Client: The target is the preprotein translocase subunit SecB from Acidaminococcus: MDFQEKQLSSLQMQHLHVKDIKFSATGKEPVRPTKMNVAFHVDKNVQSDSKMAVELSCDIDIPEIAQMQVKLAADFETDGNVPVESMLKNAIAIMFPFLRSQVTLVTSQPNFRPIILPIININNLVK

The starting nanobody, numbered sequentially along its chain, is: QVQLVESGGGLVQTGGSLRLSCAASGRTSSTIRFGWFRQAPGKEREFVSSIRGLFGDTFYANSVKGRFTISRDNAKNTVYLQMNSLKAEDTAVYYCAAGEGLIAPRSSPSGYDYWGQGTQVTVSS

Computed backbone of the complex, before any changes:
Amino acid sequence: MDFQEKQLSSLQMQHLHVKDIKFSATGKEPVRPTKMNVAFHVDKNVQSDSKMAVELSCDIDIPEIAQMQVKLAADFETDGNVPVESMLKNAIAIMFPFLRSQVTLVTSQPNFRPIILPIININNLVK
Amino acid sequence: QVQLVESGGGLVQTGGSLRLSCAASGRTSSTIRFGWFRQAPGKEREFVSSIRGLFGDTFYANSVKGRFTISRDNAKNTVYLQMNSLKAEDTAVYYCAAGEGLIAPRSSPSGYDYWGQGTQVTVSS
């Protein structure tokens, strides 16, 4: 407990949950490999210097085959030594493995190839 | 490269309605984000509304909630802003904007990479 409690002191996540999952498929089979479009979206609500809510979502479009979205939400809190808004990239990095897991779960359907989102550099993802 | 062309602006009386259109062309993805911004004379450009993601998540500035509706037609690659119950303070040049790729704030101009030329909306008494 002692070592892990010290490692959690600067940014803590609470109430991580799936806010929304959408999946729609046409039933068409691809004639050849089809391009896949992926986009990520973030929204934040800074509640105080030490607290913010973050939503992280992924949209996946496989033209003529399927469309899907997974949206996660969580609350983040600091100990007050660092403004919570400055830790947005850290918050996204904490949420991203859960987003990956949900995308794989949603795409593990009959006649569908499961999608595993790759490991990404959050610094390159966020403007 | 994405190109945006606004239309539908004009002169309308207080309480009236207008529908703005924004035709997008060039290389766009199905996950492109769209927004409407406006700029009144002598003021900074302000956020009006946005639509993003495959399923069309919409967002509105508090000043237009309940009066304005953003929508899009993916087949026509066109975004609309239906403006109802117009007020004198809605007078501005309205800009369509689009952004792709990286995660960016929904209500900030920094979240959008492409901009149209603007269309004038004038609300008179």

Consultant: All structures and outcomes here come from computed predictions, not from measurements of binding.

Client: What does Gly111→Ser do in the binder's CDR3?

Consultant: Predicted binding is essentially unchanged. Glycine and serine both only graze the target's Lys127, so the added hydroxyl finds no evident use. The starting design remains the current lead.

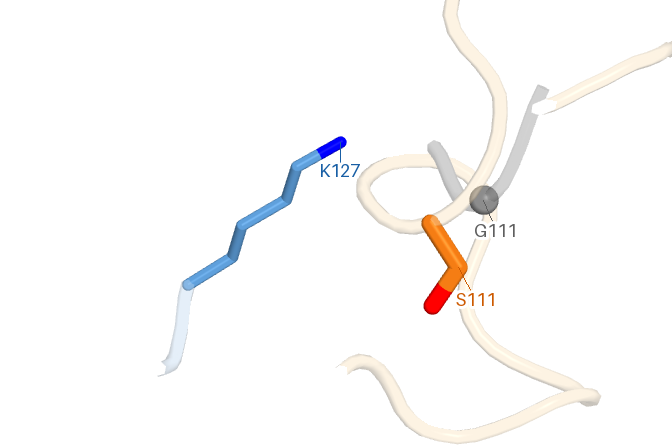
Gly111→Ser beside target Lys127, with the old side chain gray, the new one orange and target residues blue. Dashes in these pictures mark polar contacts in a single prediction; the description keeps to bonds found in a majority of the models.

Client: What about Ser30→Asn + Leu102→Tyr, in CDR1 and CDR3?

Consultant: This design is a poorer predicted binder and is dropped. In the current lead, Ser30 hydrogen-bonds to the target's Asp61, and Leu102 rests against its Leu125 and Lys127. The new design cannot be placed reliably on the target, so its contacts are uncertain and neither substitution can be singled out.

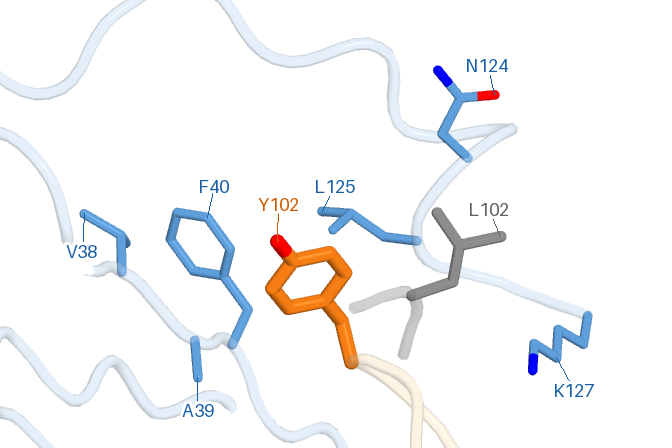
Leu102→Tyr with target Phe40, Leu125 and Lys127.

Client: And Ala104→Leu + Pro105→Val, both in CDR3?

Consultant: The pair makes a better predicted binder and becomes the current lead. Ala104 leans on the target's Lys127, whereas Leu104 bonds backbone to backbone with its Val42. Pro105 has no consistent contact, but Val105 brushes target Val42, Leu88 and Val126. The binder's Arg52 also gains hydrogen bonds to target His41 and Ser57 and a salt bridge to Asp59. Removing proline may free the loop to lie along the target's strand, though the two substitutions share the credit.

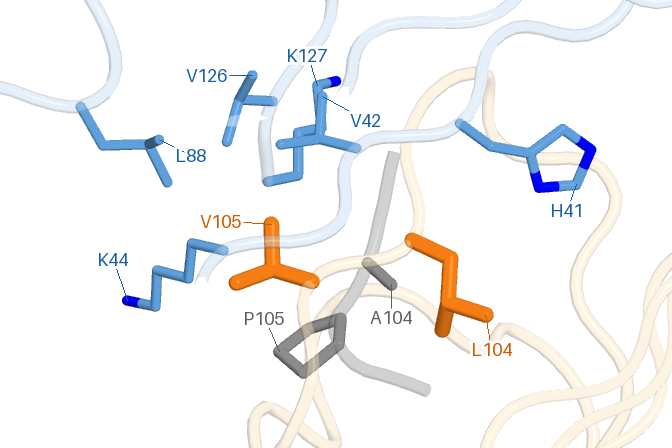
Ala104→Leu + Pro105→Val among target His41, Val42, Leu88 and Val126.

Client: How does Leu104→Val compare?

Consultant: It is a comparable predicted binder, so leucine stays. Valine keeps the backbone bond to the target's Val42 and adds another to Phe40, without a clear benefit.

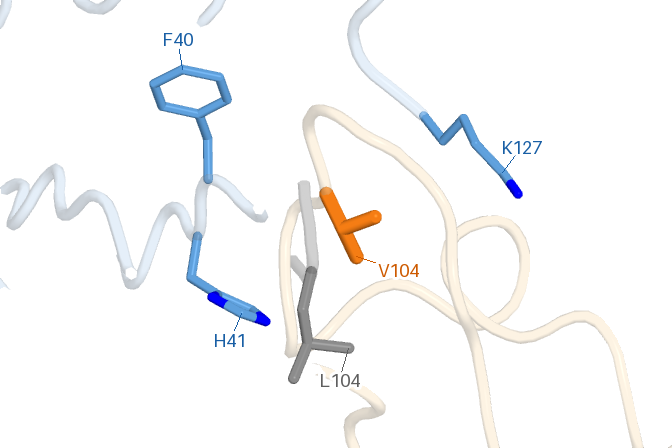
Leu104→Val near target Phe40 and His41.

Client: What happens with Leu102→Val?

Consultant: Predicted binding holds level, and the current lead stands. Leu102 nestles against the target's Phe40 and Leu125, which the shorter valine hardly reaches. Meanwhile, binder Ser30 and Thr31 settle against target Asp61 and Asp59, perhaps offsetting the looser fit.

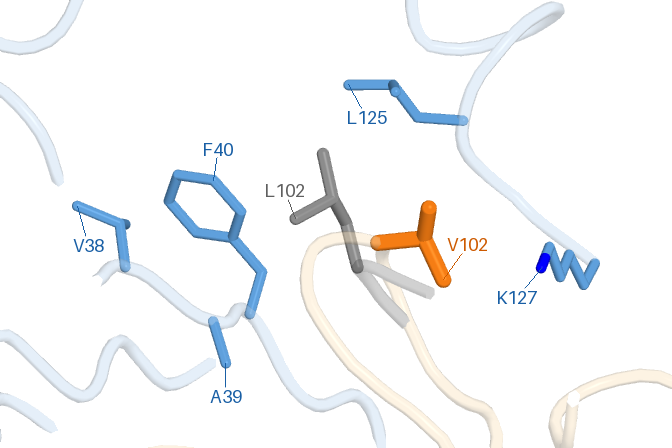
Leu102→Val near target Phe40 and Leu125.

Client: And a polar side chain, with Leu104→Thr?

Consultant: The design is neither a better nor a poorer predicted binder, and leucine is kept. Like valine, threonine forms backbone hydrogen bonds with the target's Phe40 and Val42. Since all three residues fare alike, this position seems to work mainly through its backbone.

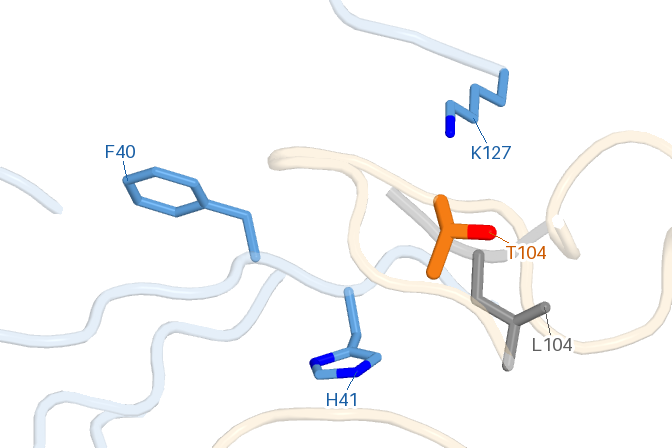
Leu104→Thr beside target Phe40 and His41.

Client: What does Arg33→Ala do in CDR1?

Consultant: It gives a much better predicted binder, which becomes the current lead. Arg33 lies against the target's His41, while alanine makes only slight contact there. The binder's Leu104 now meets His41 and gains a backbone bond to target Phe40. That bond brings no clear gain in the valine and threonine designs, so a likelier explanation is that the long, charged arginine crowds the area around His41.

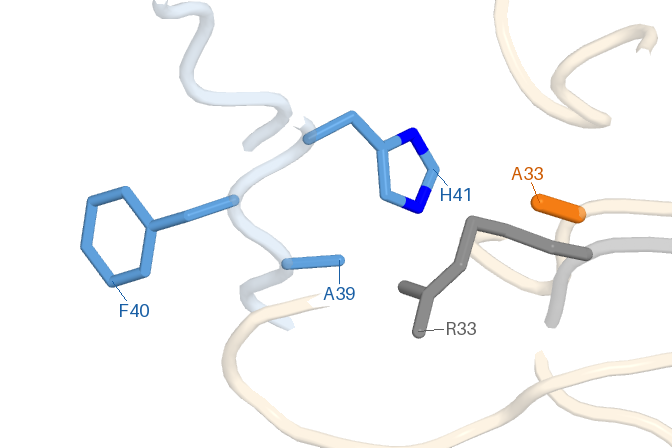
Arg33→Ala with target Ala39, Phe40 and His41.

Client: What about Arg52→Lys in CDR2?

Consultant: Lysine yields a better predicted binder and is carried forward in the current lead. It preserves arginine's salt bridge to the target's Asp59, its hydrogen bond to Ser57 and its packing against His41 and Asp59, while losing the hydrogen bond to His41. The contacts alone do not explain the gain; the slimmer charged tip may simply fit more easily.

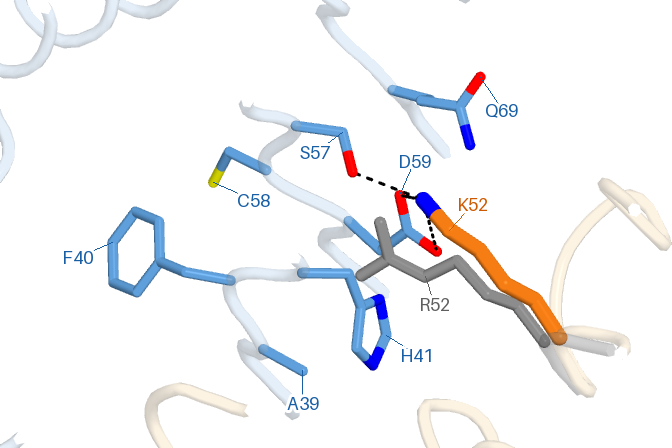
Arg52→Lys near target His41, Ser57 and Asp59.

Client: How does Leu54→Ile + Arg106→Lys fare, in CDR2 and CDR3?

Consultant: It is a much poorer predicted binder and is set aside. Leu54 lies across the target's Asp59, Asp61 and Gln67; isoleucine trades the Asp59 packing for a backbone hydrogen bond. Lys106 keeps arginine's contact with target His41 and backbone bond to Val42, but loses the salt bridge to Asp43. The binder's Asp57 also ends up near the like-charged target Asp59. Either substitution could be responsible.

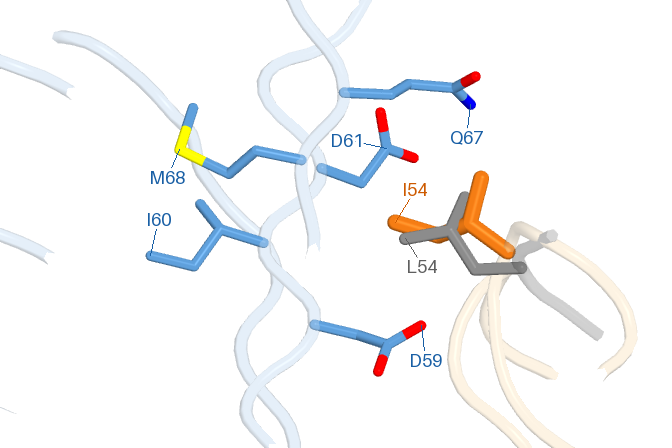
Leu54→Ile beside target Asp59, Asp61 and Gln67.

Client: And Arg106→Asn alone?

Consultant: That gives a poorer predicted binder, so arginine stays. Asparagine retains the backbone bond to the target's Val42 and hydrogen-bonds to His41 and Asp43, but being neutral, it cannot form a salt bridge. This suggests that the charge pairing with Asp43 is worth more than the replacement hydrogen bonds.

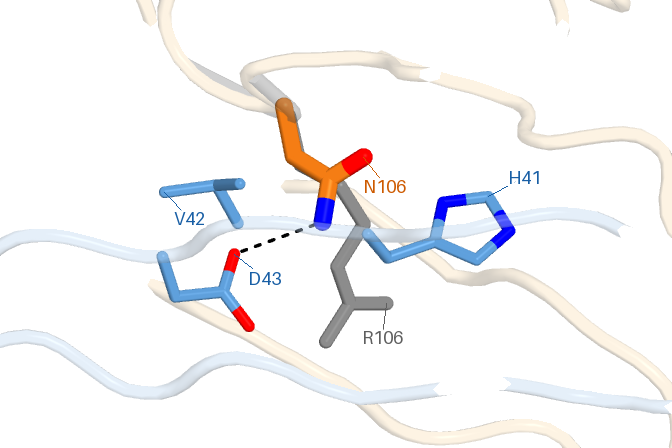
Arg106→Asn with target His41, Val42 and Asp43.

Client: What about Ser30→Val + Arg106→Lys?

Consultant: The result is a far poorer predicted binder, which is not kept. In the current lead, Ser30 hydrogen-bonds to the target's Asn37 and Asp61. Valine still touches Asp61 but has no hydroxyl for those bonds. Lys106 reaches target Asp43 without forming arginine's salt bridge, although binder Lys52 picks one up there. Both substitutions remove polar links, so their costs cannot be separated.

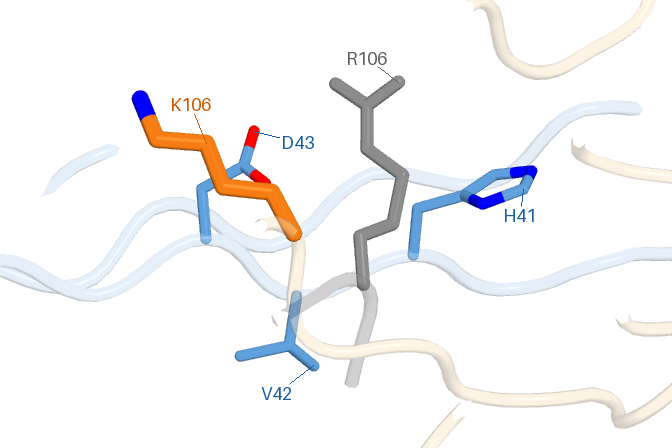
Arg106→Lys alongside target His41, Val42 and Asp43.

Client: What does Ser30→Asp do?

Consultant: It makes a much poorer predicted binder, and serine is retained. The hydrogen bonds to the target's Asn37 and Asp61 disappear, and aspartate finds no stable partner. Neighbouring binder Thr31 also loses its hold on target Asn37 and Asp59. A carboxylate facing these acidic residues is plausibly repelled, loosening CDR1.

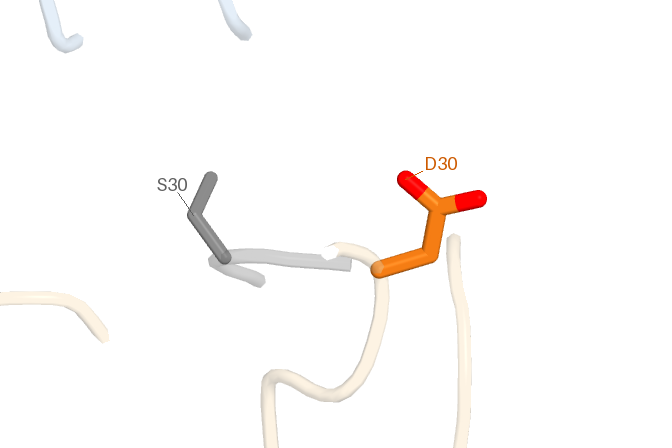
Ser30→Asp, with the old binder overlaid on the new pose and no target residue close enough to draw.

Client: And Ser29→His + Phe59→Tyr, in CDR1 and CDR2?

Consultant: Together they give a far poorer predicted binder, so both are discarded. Position 29 only skims the target's Asn37 with either residue. Tyr59 keeps phenylalanine's contact with target Asp43 and adds a hydrogen bond to the backbone of Lys44. Farther away, binder Leu102 parts from target Val38, and binder Ser110 loses its bond to target Lys127. The local contacts do not account for so large a drop.

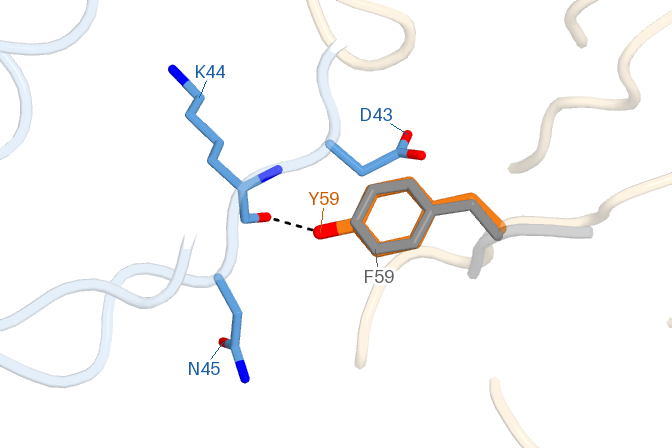
Phe59→Tyr near target Asp43, Lys44 and Asn45.

Client: How about Ser30→Lys + Leu54→Gln?

Consultant: This one is a much poorer predicted binder and leaves the current lead in place. Lys30 loses serine's bonds to the target's Asn37 and Asp61, and makes no lasting contact despite its complementary charge. Gln54 only brushes the target surface around Asp59 and Gln67, where leucine sits snugly. Position 30 may need a small hydroxyl more than a charge, but the glutamine could also contribute to the loss.

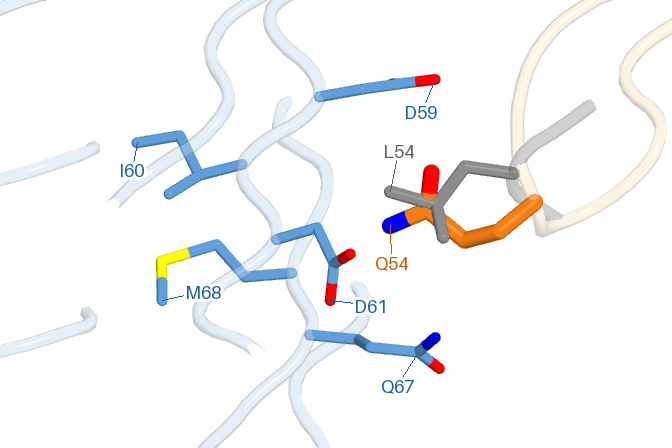
Leu54→Gln with target Asp59, Asp61 and Gln67.

Client: What happens with Phe59→Met in the binder?

Consultant: Predicted binding stays about the same, and phenylalanine remains. Methionine rests against the target's Asp43 as the ring does, so an aromatic side chain appears unnecessary. Binder Leu102 again loses touch with target Val38, which suggests that this contact is dispensable.

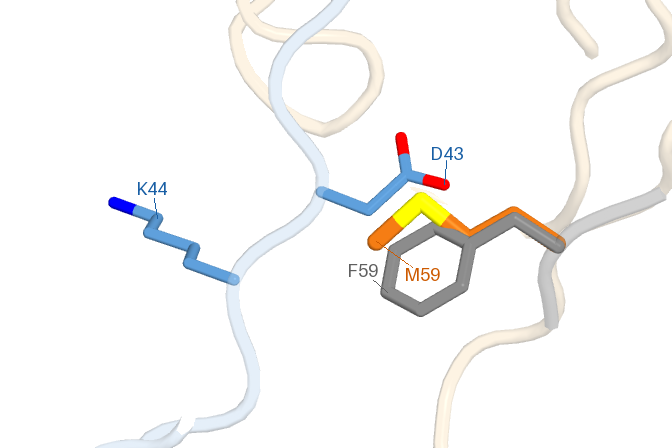
Phe59→Met beside target Asp43 and Lys44.

Client: And Thr31→Ile + Lys52→Arg?

Consultant: The design is a much poorer predicted binder and is not adopted. Thr31 sits against the target's Asn37 and Asp59, but isoleucine makes no persistent contact. Arg52 pairs with target Asp43, giving up lysine's links to Asp59 and Ser57. The binder shifts position, and its Ser30 loses its hydrogen bonds. Arginine is already known to be the less favored residue at 52 in these predictions, and isoleucine may add to the damage.

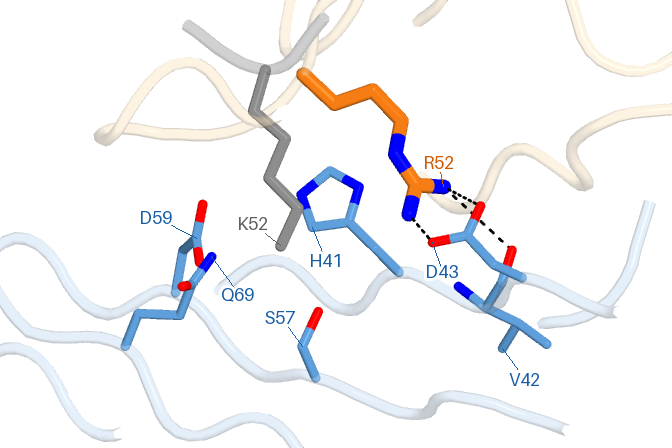
Lys52→Arg among target His41, Asp43, Ser57 and Asp59.

Client: What does Ser29→Tyr + Ser110→Lys do, in CDR1 and CDR3?

Consultant: It is a similar predicted binder, so the current lead is unchanged. Tyr29, like serine, has only a glancing contact with the target's Asn37. Lys110 lies against target Lys127 instead of bonding to its backbone as Ser110 does, and binder Ser108 takes over that bond, possibly compensating. Binder Ser30 loses its bond to target Asn37 at no obvious cost.

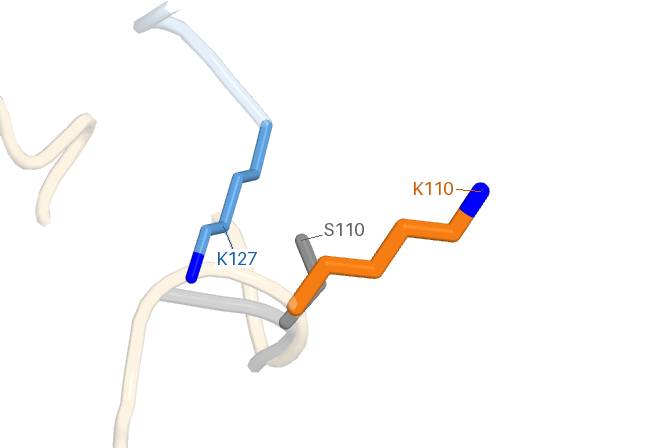
Ser110→Lys next to target Lys127.

Client: Which design comes out best overall?

Consultant: The one carrying Arg33→Ala + Arg52→Lys + Ala104→Leu + Pro105→Val. It is a far better predicted binder than the start, and its interface is modelled with confidence. Its sequence is: QVQLVESGGGLVQTGGSLRLSCAASGRTSSTIAFGWFRQAPGKEREFVSSIKGLFGDTFYANSVKGRFTISRDNAKNTVYLQMNSLKAEDTAVYYCAAGEGLILVRSSPSGYDYWGQGTQVTVSS

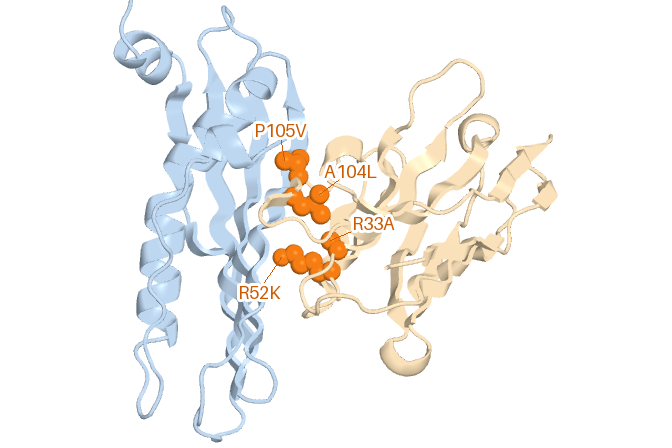
The whole final complex, with the target pale blue, the binder pale orange and side chains that differ from the start as orange spheres.

Client: What does this target want from a binder?

Consultant: The predictions favor a CDR3 that pairs its backbone with the target's strand from Phe40 to Val42, through binder positions 102, 104 and 106. Hydrophobic Ile103 and Val105 cover target Phe40, Val42, Leu88, Leu125 and Val126. Position 104 accepts leucine, valine or threonine, and 102 accepts leucine or valine.

Around that core, they favor a small residue at binder position 33, beside target His41, and positive charges matched to the target's aspartates: lysine at 52 for Asp59 and arginine at 106 for Asp43. Serine at 30 offers a compact hydrogen-bond donor to target Asp61. Binder Thr31 and Leu54 are best retained, although neither is varied alone. Binder Phe55 and Asp57 engage the target around Lys22, Gln69 and Lys71, but their alternatives are untested.

The predictions disfavor arginine at binder positions 33 and 52, an acid at 30, and trading the salt bridge at 106 for neutral hydrogen bonds. Every replacement of Ser30 occurs in a poorer predicted binder, so its small hydroxyl side chain looks worth keeping.